DUF982 domain-containing protein and a nanobody: what do the mutations do?

The target is a DUF982 domain-containing protein from Ciceribacter.

Target sequence: MEDHMNELHITWCKPVIIRLPSGLTRRFDGPYEAKDFLENEWPLRRGRHRDNASRQCEAALKRIGSAEIAREAFIAAAIEADCYDTGEIAAAA

Starting nanobody, the first template, numbered sequentially: EVQLVESGGGLVQTGDSLRLSCAASGSPFIINQMAWFRQAPGKQRELVARVSYSGRTKYADFAKVRFTISRDTAKQTVYLQMSSLRPEDTAVYYCAVKVRVEDYWGQGTQVTVSS

Here is the predicted structure of the unmutated complex.
Amino acid sequence: MEDHMNELHITWCKPVIIRLPSGLTRRFDGPYEAKDFLENEWPLRRGRHRDNASRQCEAALKRIGSAEIAREAFIAAAIEADCYDTGEIAAAA
Amino acid sequence: EVQLVESGGGLVQTGDSLRLSCAASGSPFIINQMAWFRQAPGKQRELVARVSYSGRTKYADFAKVRFTISRDTAKQTVYLQMSSLRPEDTAVYYCAVKVRVEDYWGQGTQVTVSS
């Protein structure tokens, strides 16, 4: 229980916003929720960046890796899965 | 800093084919999206085609039949194969990429289609 609550307290400086295939968005404030989503609800069954994100989130939760490195890895996994919504490239003015 | 180098433009005749290339370098992150835009004299810049990291594509209506976008992720390079070129395809063609939330643009390559 205490370890679970401690893992929930690890947060990123900025949240990560994921746009699901349904069009709905999800907000992730830290590696605990991100790792859970990667393992249980991730839209891609396989992915080099998905696997790395899971490892980096776990390392951050165990306090042997950086939470911000895990955040970067999670963003890469989201891009791999086409779930990192930053908008379309806008035609320049 | 991300840098884009377009190549493959030039002067061709109506009916010819042409393949544009754009190599991206200097990105410390995954390139979310790579795209081609074009701008004819006196007109607004318009999307030609785009391709996501996973390979999903979108084409402008004028490009759907005659143009093909493809991406080589290992080389960080995007291509535009243009077929059955027409004088109205004359424009400066720009490579663009999205890295995280930022858009980066190439300098453009001129394509001129003569009758």

Every structure and every binding outcome described here was computed by a structure prediction model; none was measured.

1. Q: Would I30R, R56L and D103N together help or hurt the interaction with the target?

A: Hurt, and by a large margin, in the prediction. The template stays. In it, Ile30 (CDR1) rests on the target's His49, Ala76 and Ile79, Arg56 (CDR2) forms a salt bridge with Asp82, and the Asp103 side chain (CDR3) hydrogen-bonds to the backbone of Ala90. The variant's pose is too uncertain to show what replaces these. A likely problem is arginine's charge against the greasy Ala76 and Ile79.

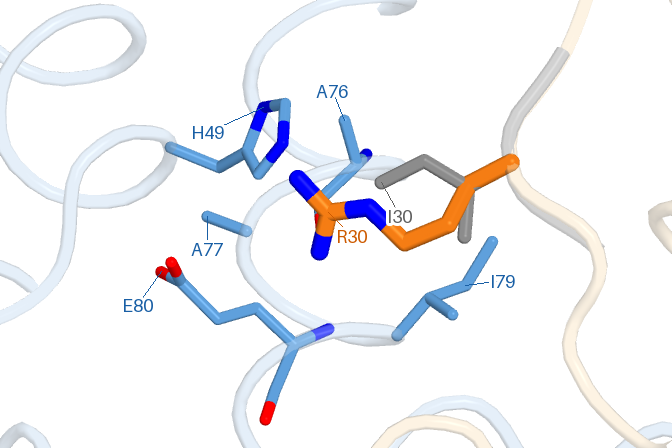
Close-up of I30R laid onto the earlier design's pose, with the old side chain in gray, the new one in orange and the target's His49, Ala76 and Ile79 among the residues in blue. These views use one predicted model apiece and draw its polar contacts as dashes; the description keeps to bonds found in a majority of the models.

2. Q: Statement: S52G plus K98Y would impair recognition of the target. True?

A: True; recognition is predicted to be far worse, so the template is unchanged. Ser52 (CDR2) only grazes Asp82, but Lys98 (CDR3) lies along Thr86, Gly87, Glu88 and Ile89. No reliable pose shows where Tyr98 goes. Perhaps its rigid ring fits this stretch less well than lysine's flexible chain.

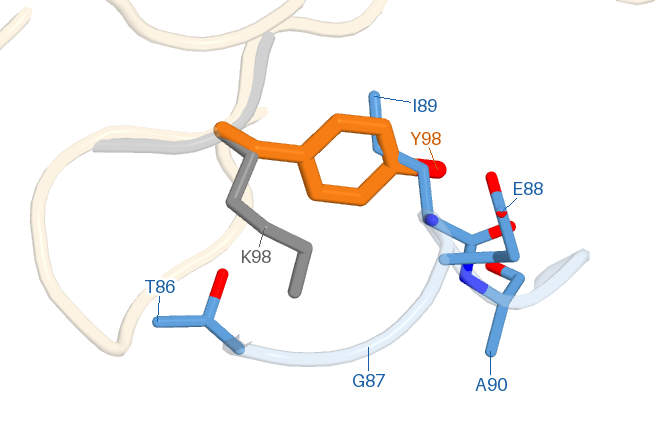
Close-up of K98Y laid onto the earlier design's pose, with the target's Thr86, Glu88 and Ile89 among the residues drawn.

3. Q: Is the set I30R, Y53F and V101T expected to be affinity-enhancing or affinity-reducing?

A: Expected to be strongly reducing; the template holds. Ile30 again gives way to arginine. Tyr53 (CDR2) normally covers Ile79 and Glu80, and Val101 (CDR3) touches Thr86. The new contacts can't be read with confidence. Placing a charge beside Ala76 and Ile79 is again a plausible cause, though three mutations share the result.

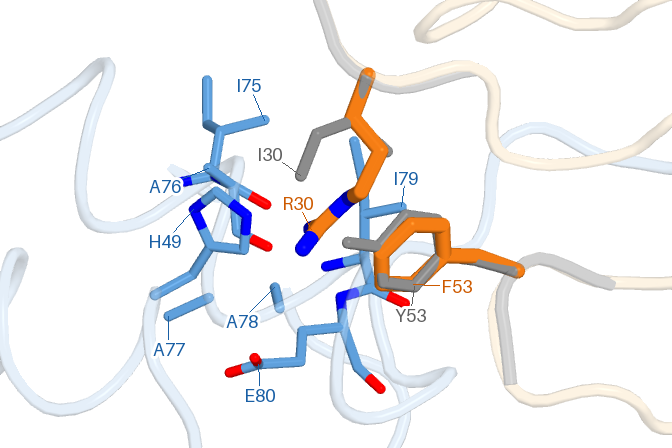
Close-up of I30R and Y53F laid onto the earlier design's pose, with the target's His49, Ala76, Ile79 and Glu80 among the residues drawn.

4. Q: Would you be able to tell me whether Y53F with D103F damages the interface between this binder and the target?

A: Yes, binding likely suffers, and the template remains. Phe53 keeps the ring that sits on Ile79 and Glu80 but loses tyrosine's hydroxyl. Phe103 replaces an aspartate that touches Ile89 and hydrogen-bonds to Ala90's backbone. The modelled pose is unsure. Phenylalanine's bulk at 103 may be a poor fit, but the pair can't be separated.

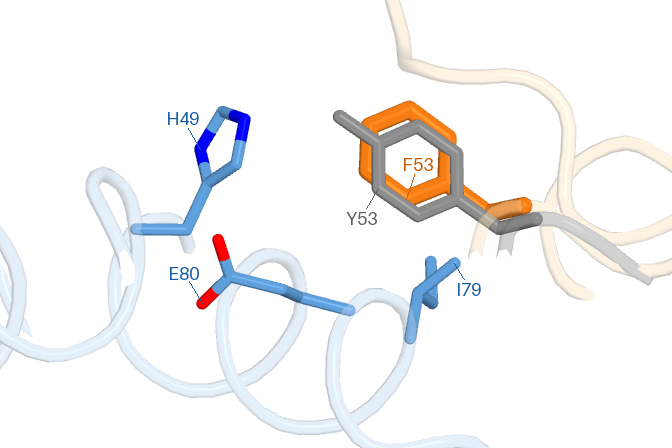
Close-up of Y53F, with the target's His49, Ile79 and Glu80.

5. Q: Would I30L, S54N and D103F help or hurt the interaction?

A: Hurt, according to the prediction; the template is kept. I30L is a gentle swap, one greasy side chain for another of equal size. Ser54 (CDR2) hydrogen-bonds to Asp82, and asparagine there is larger but still polar. D103F returns, again in a losing set, which fits the idea that a big ring is unwelcome there. With no dependable pose, that stays a guess.

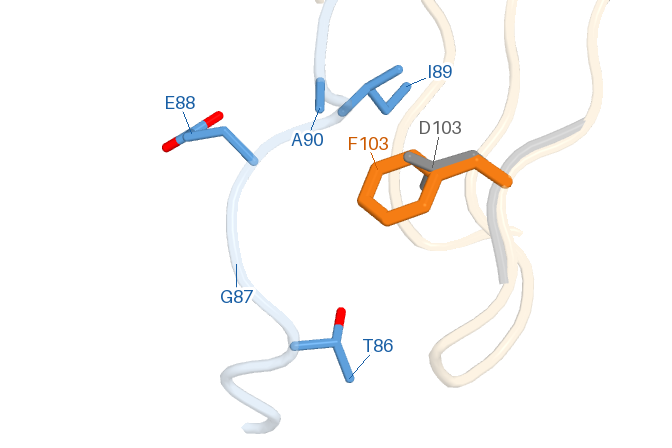
Close-up of D103F laid onto the earlier design's pose, with the target's Glu88, Ile89 and Ala90 among the residues drawn.

6. Q: Statement: Q33W and K98H would impair recognition of the target. True?

A: True, and the predicted loss is large. The template stands. Gln33 (CDR1) makes only light contact with Glu88 and Ile89, while Lys98 spans Thr86 to Ile89. The variant's own contacts are unclear. Tryptophan is far larger than glutamine, so crowding at 33 is one possible reason.

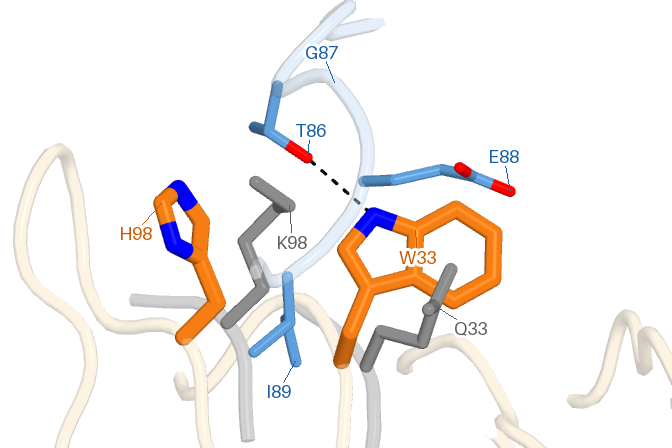
Close-up of K98H and Q33W, with the target's Thr86, Gly87, Glu88 and Ile89.

7. Q: Is the trio N32F, R56L and R100K expected to be affinity-enhancing or affinity-reducing?

A: Expected to be neither; it ranks about level, so the template is not replaced. Asn32 (CDR1) touches Ile79, and Phe32 adds Tyr84 and Thr86. Lys100 (CDR3) gains a salt bridge with Glu72, but Arg100's packing on Ile75 and its backbone hydrogen bond to Thr86 go. Leu56 still touches Asp82 without the salt bridge. Gains and losses plausibly cancel.

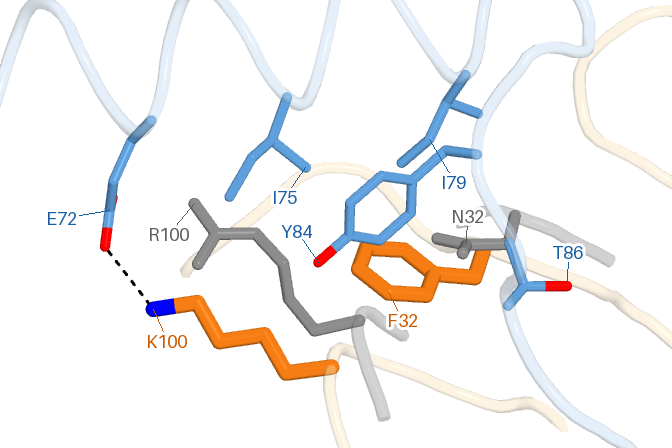
Close-up of N32F and R100K, with the target's Glu72, Ile75, Ile79, Tyr84 and Thr86.

8. Q: Would you be able to tell me whether N32Y, S54R and R100M damage the interface?

A: Yes, binding likely suffers, and the template carries on. Arg54 might look attractive, since its positive charge would face Asp82, yet the set is still predicted to be worse. The pose is too doubtful to show whether that attraction forms, or which of the three mutations is to blame.

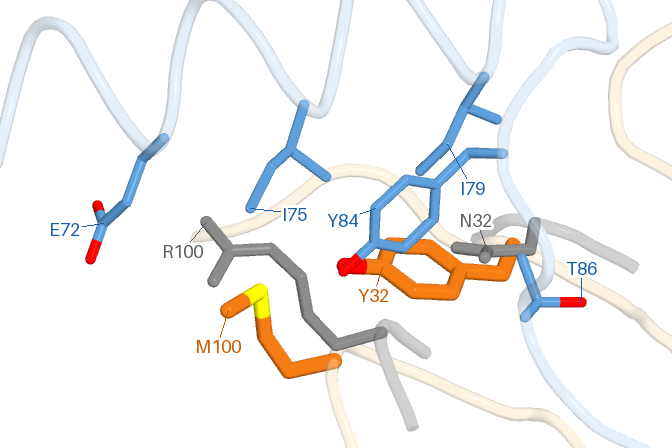
Close-up of N32Y and R100M, with the target's Glu72, Ile75, Ile79, Tyr84 and Thr86.

9. Q: Would S52T and R100M help or hurt the interaction with the target?

A: Help, the model predicts, and this design becomes the new template. Met100 keeps the contact with Ile75 but drops Arg100's backbone hydrogen bond to Thr86. Thr52 has no steady contact, and Arg50 (CDR2) no longer packs on Glu88. The gain therefore isn't a matter of more contacts; perhaps methionine's greasy, flexible chain simply suits Ile75 better.

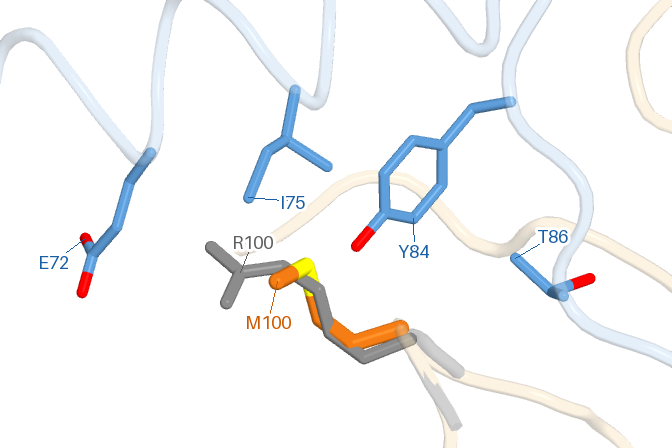
Close-up of R100M, with the target's Glu72, Ile75, Tyr84 and Thr86.

10. Q: Statement: S54A together with E102V would impair recognition of the target. True?

A: Not true; recognition is predicted to improve, and the pair enters the template. Ala54 still rests on Asp82, as Ser54 did. Position 102 (CDR3) has no steady target contact before or after. The listed contacts don't explain the gain, nor which mutation brings it.

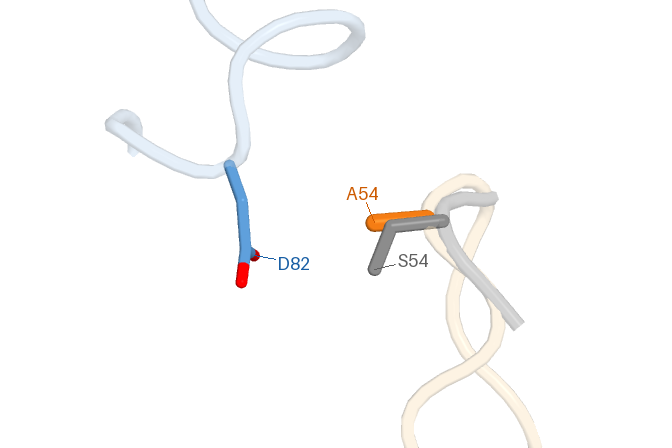
Close-up of S54A, with the target's Asp82.

11. Q: Is A35N with Y53W expected to be affinity-enhancing or affinity-reducing?

A: Expected to be strongly reducing; the template is untouched. Trp53 keeps tyrosine's contacts with Ile79 and Glu80, and Asn35 (CDR1) still only brushes Ile89. Elsewhere, Phe29 leaves Ile75 and Ala76, and Asp103 loses its hydrogen bond to Ala90's backbone, while Lys58 gains a salt bridge with Glu88. The larger side chains may disturb their surroundings.

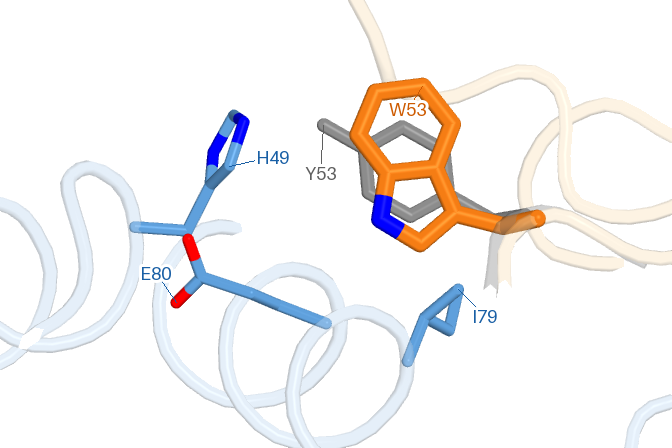
Close-up of Y53W, with the target's His49, Ile79 and Glu80.

12. Q: Would you be able to tell me whether V97Y and M100H damage the interface?

A: Yes, binding likely suffers, so the template stays put. His100 still touches Ile75, and Tyr97 (CDR3) grazes Ile89 just as valine did. The one listed loss is Ile30's contact with His49. Histidine is more polar than methionine, which may make it a weaker partner for Ile75.

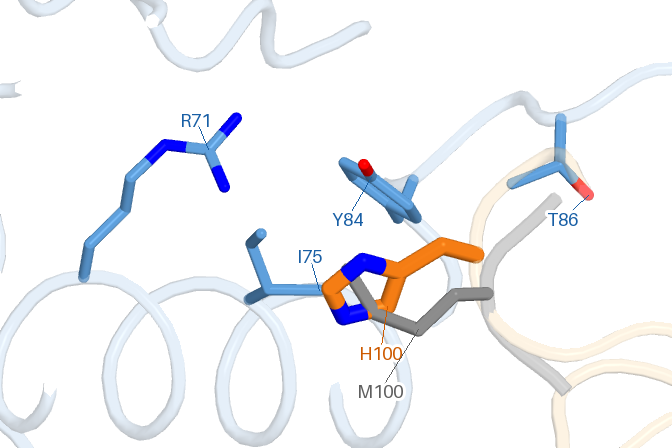
Close-up of M100H, with the target's Arg71, Ile75, Tyr84 and Thr86.

13. Q: Would N32W and R56Q help or hurt the interaction?

A: Hurt, with a large predicted drop; the template persists. Asn32 now touches Ile79 and hydrogen-bonds to Thr86, and Arg56 pairs with Asp82. Neutral glutamine can't form that salt bridge, but the set with R56L in trial 7 held level without it, so tryptophan's bulk may matter too. The pose is not clear enough to decide.

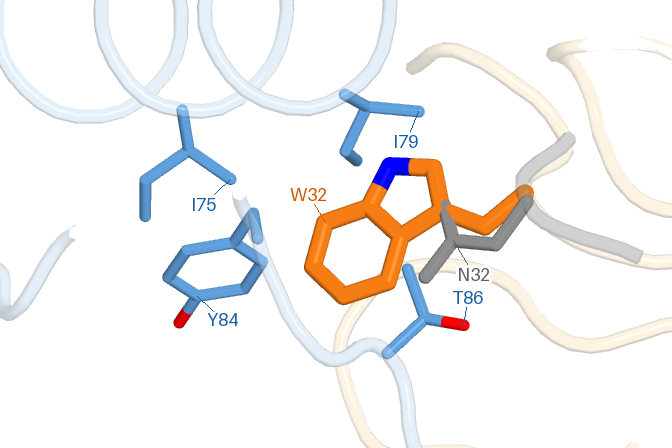
Close-up of N32W, with the target's Ile75, Ile79, Tyr84 and Thr86.

14. Q: Statement: R50S, K98S and D103L would impair recognition of the target. True?

A: Not true; recognition is predicted to improve, and the trio joins the template. Arg50's salt bridge with Glu88 is gone, and Ser98 barely meets Glu88. Leu103, however, packs on Glu88 and Ile89. The pose shifts: Asn32 now hydrogen-bonds to Tyr84's backbone and Gln33 to Asp85. Leucine's greasy match to Ile89 may help, but the credit is shared.

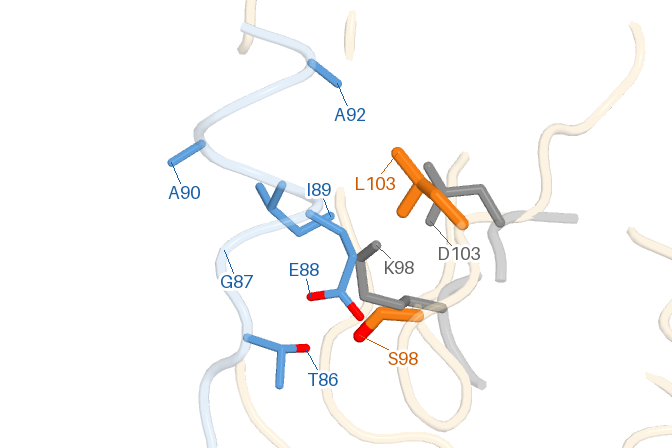
Close-up of D103L and K98S, with the target's Thr86, Glu88, Ile89 and Ala92 among the residues drawn.

15. Q: Is N32Y with V101R expected to be affinity-enhancing or affinity-reducing?

A: Expected to be reducing; the template is retained. Tyr32 keeps Ile79 and the hydrogen bond to Tyr84's backbone, and adds packing on Tyr84 and Asp85. Arg101 still touches Thr86. But Gln33 loses its hydrogen bond to Asp85, and Thr52 its packing on Asp82. Extra contact at 32 apparently doesn't repay those losses.

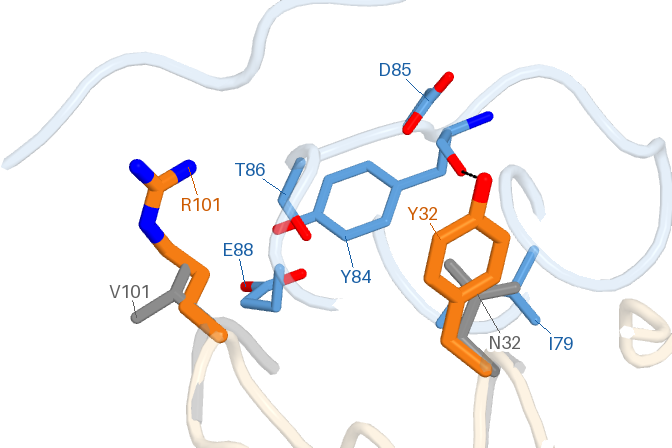
Close-up of N32Y and V101R, with the target's Ile79, Tyr84, Asp85, Thr86 and Glu88.

16. Q: Would you be able to tell me whether N32L and T52E damage the interface?

A: Yes, binding likely suffers badly, and the template survives. In it, Thr52 hydrogen-bonds to Asp82 and Asn32 to Tyr84's backbone. Glutamate would bring a negative charge up to the negative Asp82, so repulsion is a reasonable inference. The variant's pose is not trustworthy enough to confirm it.

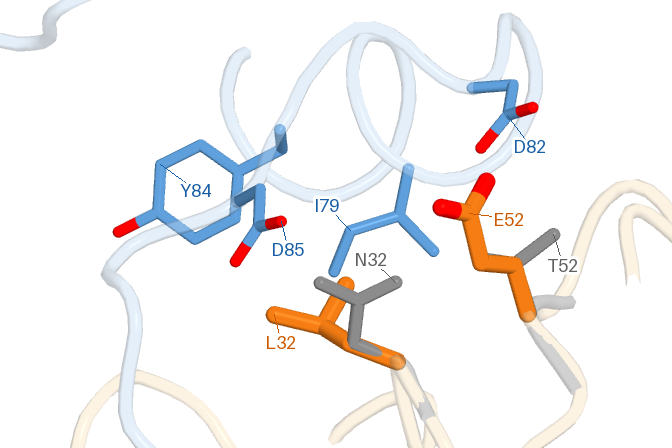
Close-up of N32L and T52E laid onto the earlier design's pose, with the target's Ile79, Asp82, Tyr84 and Asp85.

17. Q: Would M100L and L103D help or hurt the interaction?

A: Hurt, by the model's reckoning; the template is kept. Leu100 still packs on Ile75. Asp103 holds on to Ile89 but not Glu88, whose like charge may repel it. The pose shifts, costing Gln33 its bond to Asp85 and Ala35 its packing on Ile89. A new salt bridge from Lys58 to Glu88 doesn't make up for it.

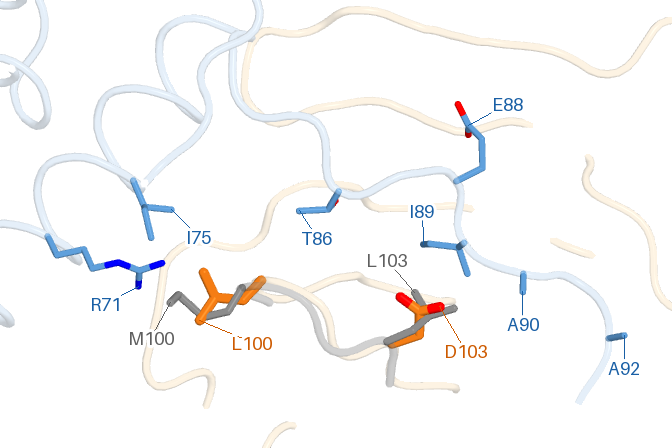
Close-up of M100L and L103D, with the target's Ile75, Glu88, Ile89 and Ala92 among the residues drawn.

18. Q: Statement: I30K, N32A and L103Y would impair recognition of the target. True?

A: True, recognition is predicted to be far worse, and the template remains. Lys30 would put a charge against Ala76 and Ile79, Ala32 can't make asparagine's side-chain hydrogen bond to Tyr84's backbone, and Tyr103 is bulkier than leucine. Any of these could contribute; no firm pose singles one out.

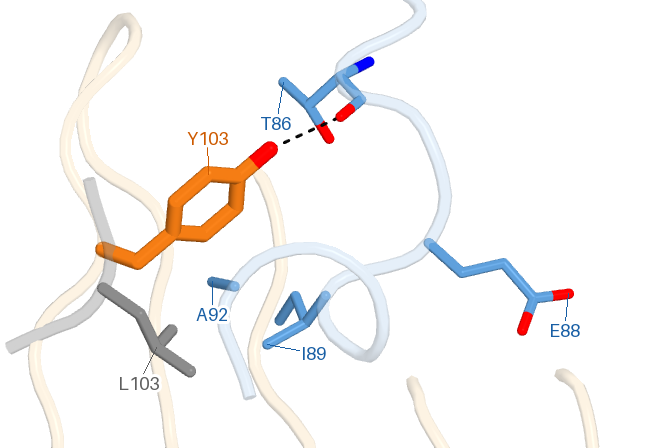
Close-up of L103Y, with the target's Thr86, Glu88, Ile89 and Ala92.

The best design is therefore the template set in trial 14, predicted to be far better than the start. It carries R50S, S52T, S54A, K98S, R100M, E102V and D103L.

Final sequence: EVQLVESGGGLVQTGDSLRLSCAASGSPFIINQMAWFRQAPGKQRELVASVTYAGRTKYADFAKVRFTISRDTAKQTVYLQMSSLRPEDTAVYYCAVSVMVVLYWGQGTQVTVSS

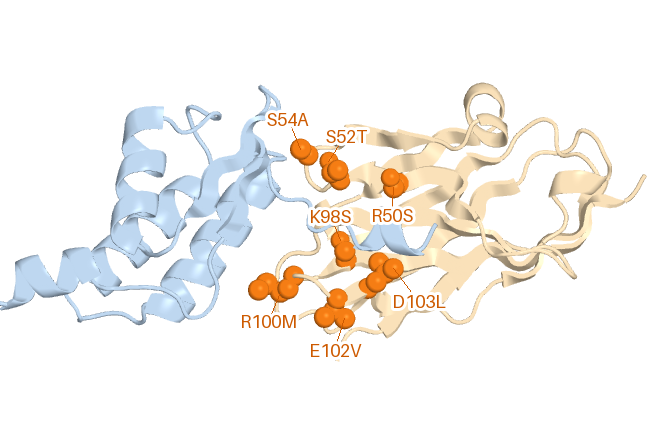
The whole final complex, with the target in pale blue, the binder in pale orange and the side chains that differ from the start as orange spheres.

What does this target want from a binder? The predictions favor greasy side chains against its greasy patches: Ile30 on Ala76 and Ile79, Met100 on Ile75, and Leu103 on Ile89. Arginine or lysine at 30 appears only in sets that fall far behind. At 103, asparagine, phenylalanine, tyrosine and a return to aspartate all sit in losing sets.

Around the acidic Asp82, they favor Thr52, a small Ala54 and Arg56, with its salt bridge. Glutamate at 52 is best avoided. Arg56 looks useful but perhaps not essential, since one set without it held level.

Asn32 and Tyr53 are worth keeping. At 32, only phenylalanine came in a set that matched the template; at 53, neither phenylalanine nor tryptophan did. Small Ser98 belongs to the best design, whereas tyrosine and histidine there came with large losses. Nearly all these mutations were tried in company, so each lesson is a lean, not a proof.